Recognition of a winged helix-turn-helix domain by a helical minibinder

This site on a winged helix-turn-helix domain-containing protein from Acidithiobacillus posed a problem of mixed chemistry. Its helices, strands and loops placed acidic side chains among nonpolar ones and exposed backbone groups. A binder had to cover the nonpolar surface without leaving buried polar groups short of partners.

Target sequence: MQDTNRILNCLRGGPMTTIEMACTLHLTMNRIQSILNELVTQRSIYARRWVTDASDNQIPLWELEDADSIA

Starting binder, 89 residues: MRERREHYLRTLKHMIEYLEEEIEDYERGLVEREEVRSFAQIIVAILPARFDISRETAERLKRAVKSEDVDLRAQLEVFRRIVRRLEAQ

Here is the predicted structure of the unmutated complex.
Amino acid sequence: MQDTNRILNCLRGGPMTTIEMACTLHLTMNRIQSILNELVTQRSIYARRWVTDASDNQIPLWELEDADSIA
Amino acid sequence: MRERREHYLRTLKHMIEYLEEEIEDYERGLVEREEVRSFAQIIVAILPARFDISRETAERLKRAVKSEDVDLRAQLEVFRRIVRRLEAQ
Repeated sequence: MQDTNRILNCLRGGPMTTIEMACTLHLTMNRIQSILNELVTQRSIYARRWVTDASDNQIPLWELEDADSIA
Repeated sequence: MRERREHYLRTLKHMIEYLEEEIEDYERGLVEREEVRSFAQIIVAILPARFDISRETAERLKRAVKSEDVDLRAQLEVFRRIVRRLEAQ
């Protein structure tokens, strides 16, 4: 199956960081970031929350745009 | 929800597998120690966002992975123990 569908399936389980998906799906960071950029352009995903690591870096949490759709 | 918890627990196991691979790469001279430490710090950041980790435990883990002297293999075993405890819940 295409990598895009694998990413979307991961996000159905809940919000995820890029690195979590990369580790789960065995995708490179470059590959997954490229797909995430396309999904943002299509308005299929968004990142409005994040986790902060010990060095104060903000790690975005990706979410499906329609996860709680009430349109 | 139990299914969302299972999803994140599987994800955590994948991250720990990756951490072990990174440690092996570091031991072979293929990556820098700081790259492995940075990944461990990401695991520590994600844990309380996914699981009910006490504030004390989260802070202790942060201090451990920030140390320049952290024993990377010992830290890997700490993460493995955490997974076992989460599986028992």

All structures and changes in binding were predicted, not measured. Binder helix 1 lay along the target from Cys10 to Thr24, while helix 2 reached from the target's Glu20 to its strand region around Asp53. Each variant carried mutations in the binder and was compared with the parent sequence, the best design up to that point.

1. With glutamine in place of both Tyr18 and Ser38, predicted affinity was essentially unchanged. Gln18 rested against target Cys23 as the tyrosine had, and position 38 made no lasting contact in either form. The aromatic ring at 18 appeared dispensable, but the starting sequence remained the parent.

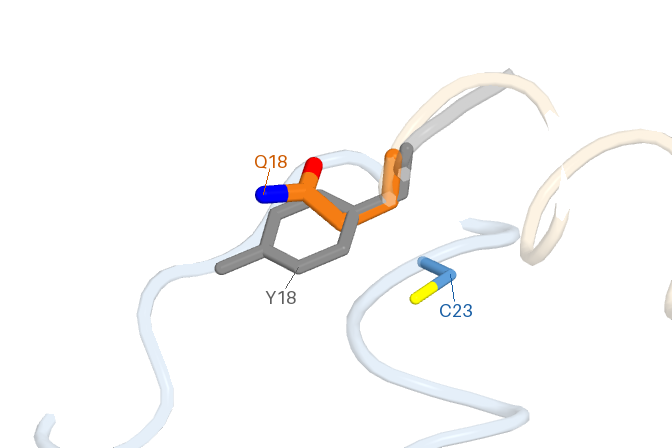
Glutamine in place of Tyr18 near target Cys23, with the old side chain gray, the new one orange and target residues blue. Dashes in these pictures mark polar contacts in a single prediction; the text counts only contacts that most of the models share.

2. Phenylalanine in place of His7, tyrosine in place of Phe39 and isoleucine in place of Ala45 sent computed binding sharply down. No reliable complex emerged. His7 had hydrogen-bonded to the backbone of target Cys10, which a phenyl ring cannot do. Added bulk at 39, beside target Ile19 and Cys23, or at 45, beside target Asp53, may also have mattered.

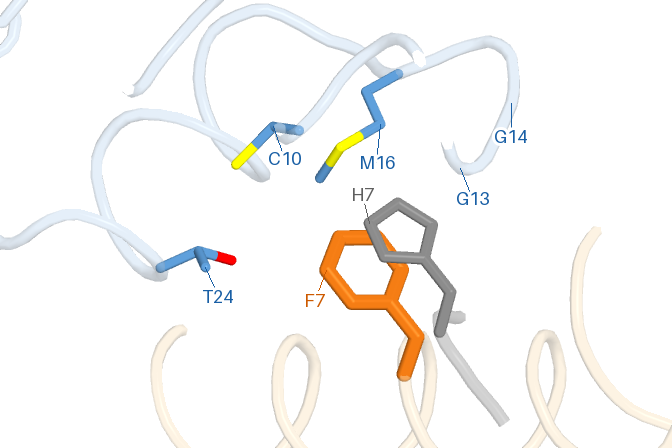
Phenylalanine in place of His7, with target Cys10, Gly13, Gly14, Met16 and Thr24.

3. For valine in place of both Met15 and Arg50, the predicted effect was strongly negative, and the binder's placement became uncertain. Met15 had covered target Glu20 and Cys23. Arg50 had formed a salt bridge to that glutamate and a hydrogen bond to the backbone of target Pro15. Short, nonpolar valine could supply neither methionine's reach nor arginine's charge.

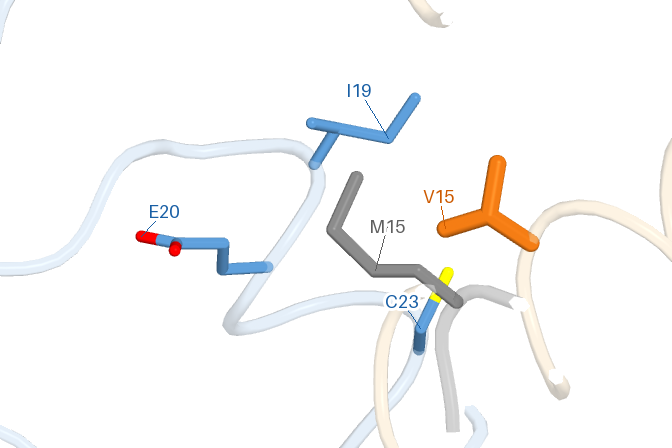
Valine in place of Met15, with target Ile19, Glu20 and Cys23.

4. Histidine in place of Arg4, tryptophan in place of Met15 and methionine in place of Ile46 lowered predicted affinity greatly, leaving no trustworthy structure. Arg4 had hydrogen-bonded to the backbone of target Gly13, and the other two had flanked target Glu20. A rigid indole might have crowded that region, although its contribution could not be separated.

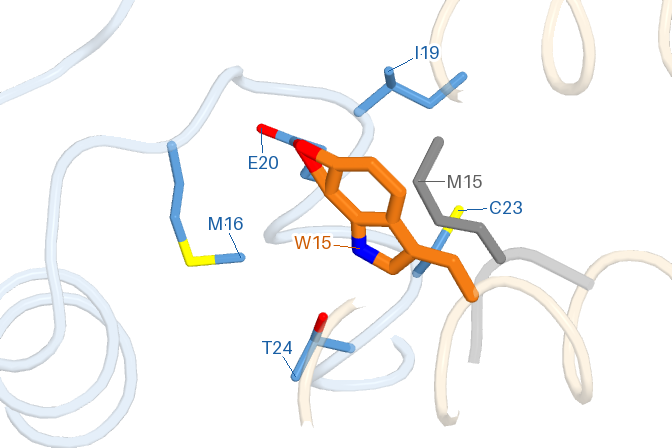
Tryptophan in place of Met15, with target Met16, Ile19, Glu20, Cys23 and Thr24.

5. Alanine in place of His14, lysine in place of Gln41 and aspartate in place of Ser67 left computed binding about level. Ala14 still touched target Cys23 but no longer Thr24. Lys41 kept the hydrogen bond to target Ser55 while losing Ala54, and loop position 67 stayed unengaged. The lost contacts seemed to matter little, and the parent was retained.

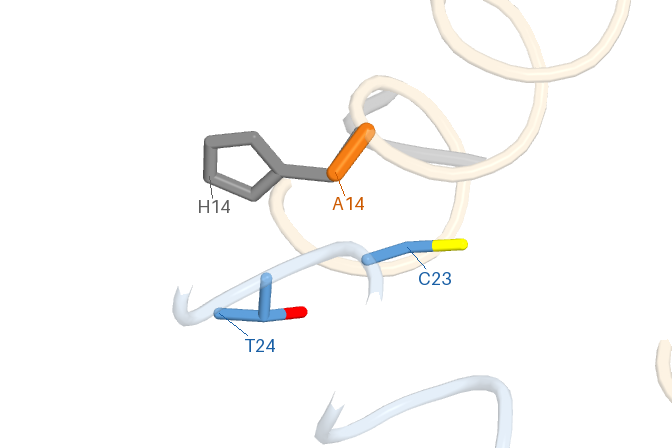
Alanine in place of His14, with target Cys23 and Thr24.

6. The predicted effect of tyrosine in place of Ala49 and serine in place of Arg85 was neutral. The tyrosine settled against target Val51, which alanine had only grazed, while position 85 made no sustained contact. There was apparently room for a ring at 49, but with no net benefit neither mutation was kept.

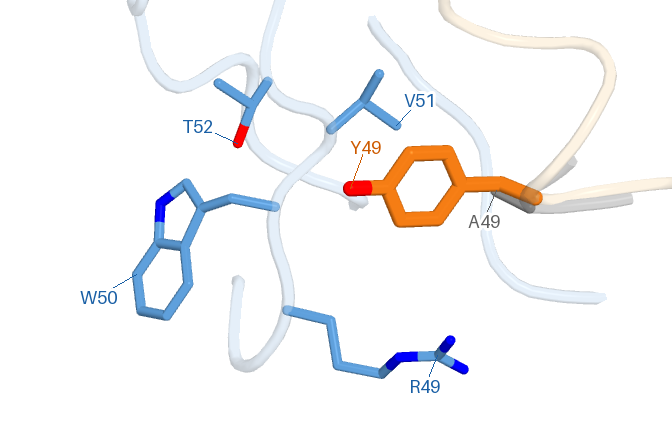
Tyrosine in place of Ala49, with target Arg49, Trp50, Val51 and Thr52.

7. With asparagine in place of Tyr8, glycine in place of Gln41 and arginine in place of Ala49, predicted affinity fell steeply. Asn8 lost tyrosine's contact with target Gly14 and its hydrogen bond to the Pro15 backbone, and binder His7 lost its bond to target Cys10. Gly41 gave up the bond to target Ser55. The new arginine reached target Leu61 but approached the target's own Arg49, suggesting repulsion on top of a loosened helix 1.

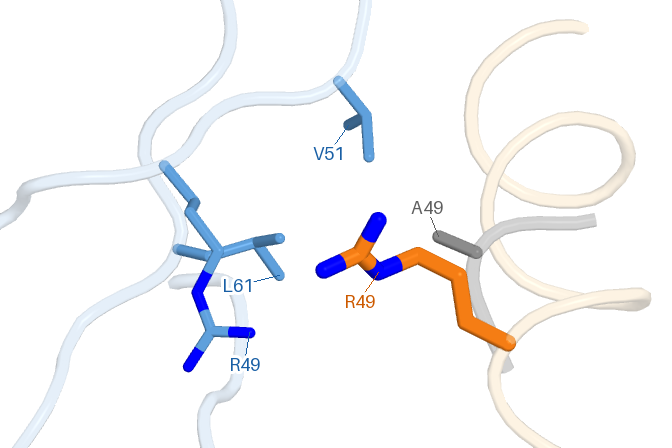
Arginine in place of Ala49, with target Arg49, Val51 and Leu61.

8. Lysine in place of Phe39 and serine in place of Arg50 had a large negative predicted effect. No dependable binding mode was found. Lysine put a charge where a ring had covered target Ile19 and Cys23, and serine could not replace the salt bridge to target Glu20. Either could have been responsible.

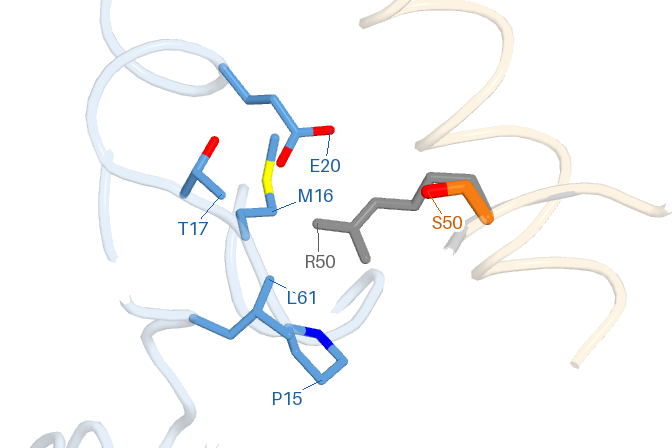
Serine in place of Arg50, overlaid on the parent's pose, with target Pro15, Met16, Thr17, Glu20 and Leu61.

9. Given leucine in place of His14, histidine in place of Ala45 and leucine in place of Arg50, computed binding went far down. The complex was poorly defined. Since variant 5 had tolerated losing His14, likelier causes were the missing charge opposite target Glu20 or crowding at target Asp53.

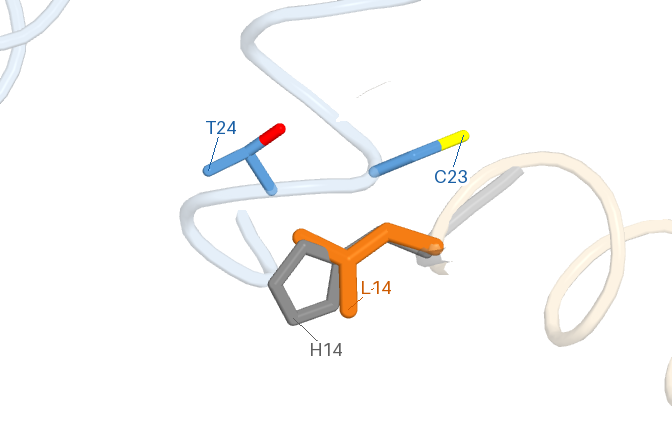
Leucine in place of His14, overlaid on the parent's pose, with target Cys23 and Thr24.

10. With alanine in place of Thr11 and isoleucine in place of Gln41, predicted affinity rose. Ala11 kept contact with target Glu20 but not Met16, and binder Tyr8 now lay against target Pro15. Ile41 exchanged contacts with target Ala54 and Ser55 for packing against Asp53. A smaller residue may have let helix 1 seat more closely, though either mutation could have supplied the gain. This variant became the parent sequence.

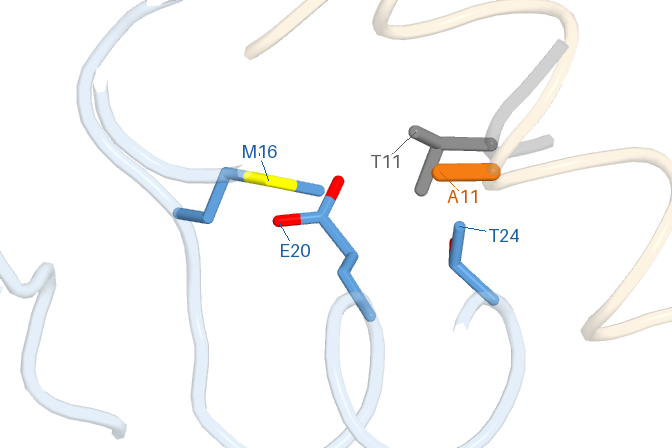
Alanine in place of Thr11, with target Met16, Glu20 and Thr24.

11. Glutamate in place of Ala11 and leucine in place of Ala45 drove computed binding down heavily, and no credible arrangement remained. The alanines had sat against target Glu20 and Asp53, respectively. Glutamate presumably brought like charges together, while leucine may have been too large.

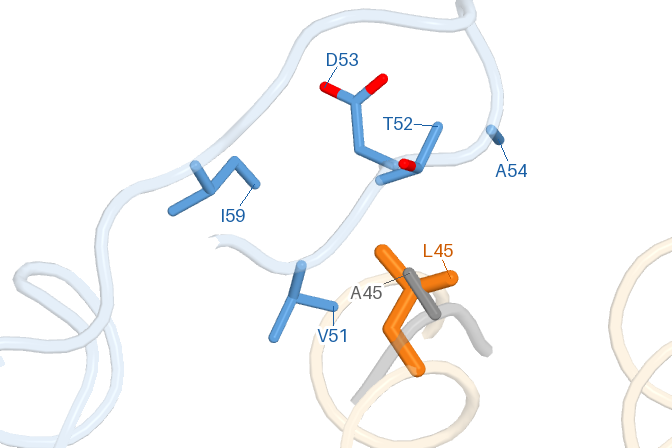
Leucine in place of Ala45, with target Val51, Thr52, Asp53, Ala54 and Ile59.

12. Arginine in place of both Tyr8 and Ala49 caused a large fall in predicted affinity. The docking was unresolved, but the ring that had covered target Gly14 and Pro15 was gone, and the repulsion suggested by variant 7 may have recurred. Both variants altered these two positions together, so their effects remained entangled.

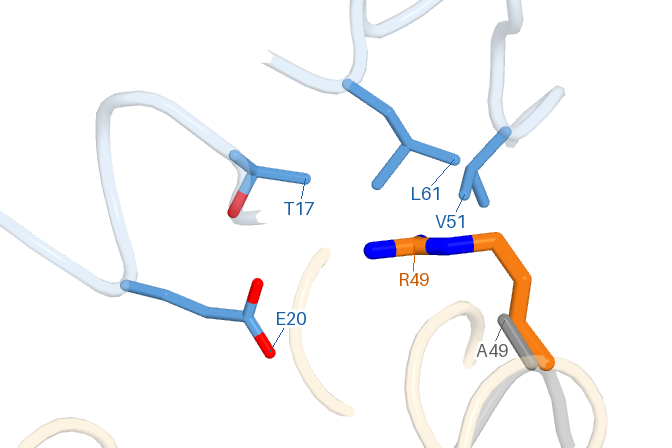
Arginine in place of Ala49, overlaid on the parent's pose, with target Thr17, Glu20, Val51 and Leu61.

13. For alanine in place of both His14 and Tyr26, with leucine in place of Pro48, the predicted effect was positive. Ala14 retained target Cys23 and released Thr24, while positions 26 and 48 made no persistent contact. Binder Ala49 closed onto target Val51, and binder Phe39 lost target Cys23. Ala14 had brought no evident gain in variant 5, so removing a proline from helix 2 was a plausible, unproven explanation. All three mutations entered the parent sequence.

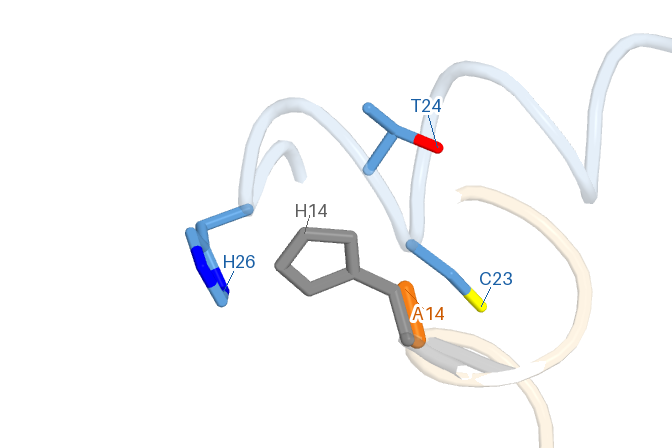
Alanine in place of His14, with target Cys23, Thr24 and His26.

14. With histidine in place of Arg50 and glycine in place of Gln75, computed binding went down. His50 hydrogen-bonded to target Glu20 but lacked the salt bridge and the bond to the Pro15 backbone. New contacts elsewhere, including a hydrogen bond from binder Tyr18 to target His26, did not compensate. Gly75 had no steady target partner but might have destabilized helix 4.

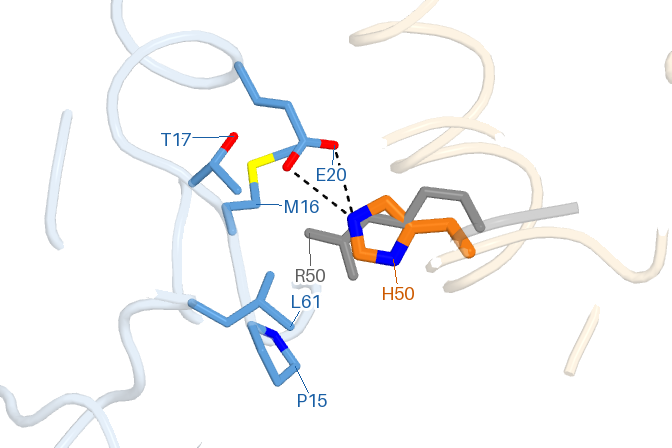
Histidine in place of Arg50, with target Pro15, Met16, Thr17, Glu20 and Leu61.

15. Valine in place of Ile42, methionine in place of Ala45 and leucine in place of Arg50 cut predicted affinity severely. The binder could not be placed with confidence. The mutations shortened the side chain that had met target Ile59, enlarged the one facing target Asp53 and removed the countercharge to target Glu20. Any of these could have contributed.

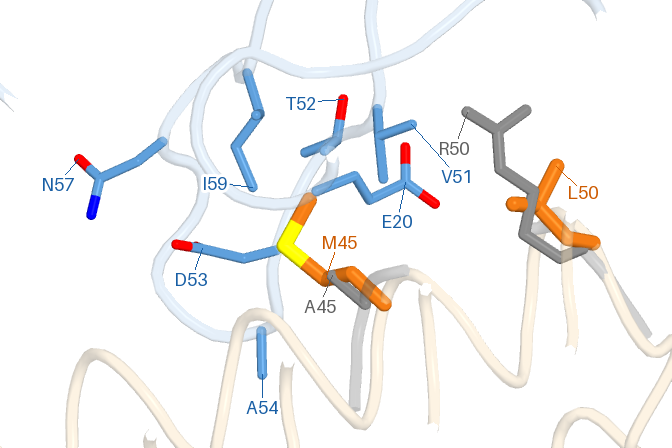
Leucine in place of Arg50 and methionine in place of Ala45, overlaid on the parent's pose, with target Glu20, Val51 to Ala54, Asn57 and Ile59.

16. Glutamate in place of Ala45 and alanine in place of Lys66 had a strongly negative predicted effect. Glu45 lay against target Asp53, acid against acid, and Ala66 no longer reached target Ala54. Binder Ile41, Ile42 and Ile46 lost target Asp53, Ile59 and Thr17, respectively. Despite added contacts around target Ile19, Glu20 and Cys23, the pattern suggested that helix 2 had been displaced.

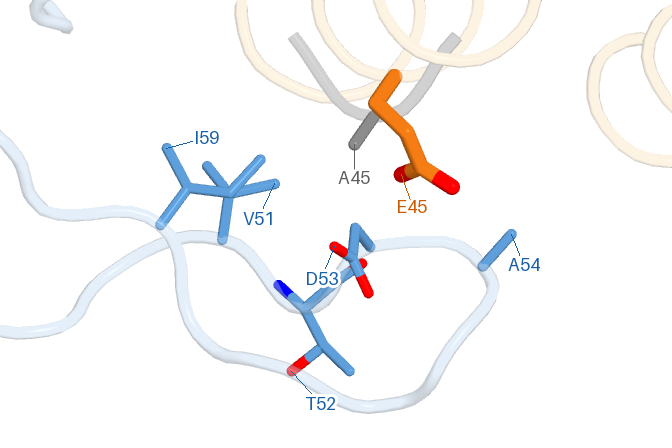
Glutamate in place of Ala45, with target Val51, Thr52, Asp53, Ala54 and Ile59.

Variant 13 was the best design overall, with a confidently modelled interface and much higher predicted affinity than the start. It carried Ala11, Ala14, Ala26, Ile41 and Leu48.

Final binder: MRERREHYLRALKAMIEYLEEEIEDAERGLVEREEVRSFAIIIVAILLARFDISRETAERLKRAVKSEDVDLRAQLEVFRRIVRRLEAQ

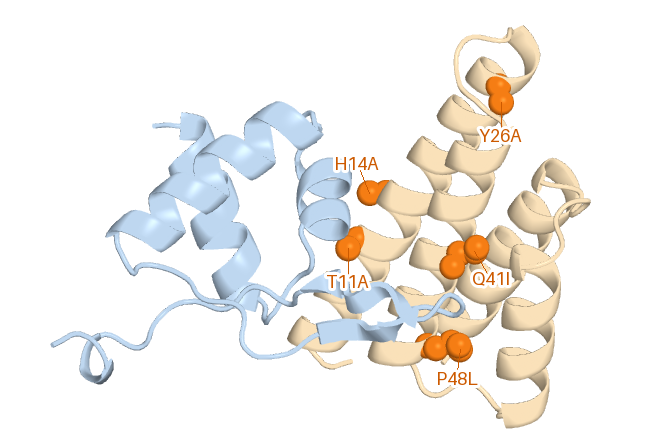
The final complex, with the target pale blue, the binder pale orange and side chains differing from the start shown as orange spheres.

The predictions favored arginine at binder position 50, pairing with target Glu20 and the Pro15 backbone, and alanine at 45, against target Asp53. Every variant that replaced either lost predicted affinity, though always alongside other mutations. The favored interface also used binder His7 and Tyr8 to hydrogen-bond to the target backbone, with nonpolar Met15, Phe39, Ile42 and Ile46 covering target Cys23, Ile19, Ile59 and Glu20. Alanine at 11 with isoleucine at 41 was preferred, as was the set of mutations that removed proline from helix 2. Binder positions 14 and 18 tolerated smaller side chains. The predictions argued against acids facing target Glu20 or Asp53, bulk at binder position 45, and a positive charge near the target's Arg49.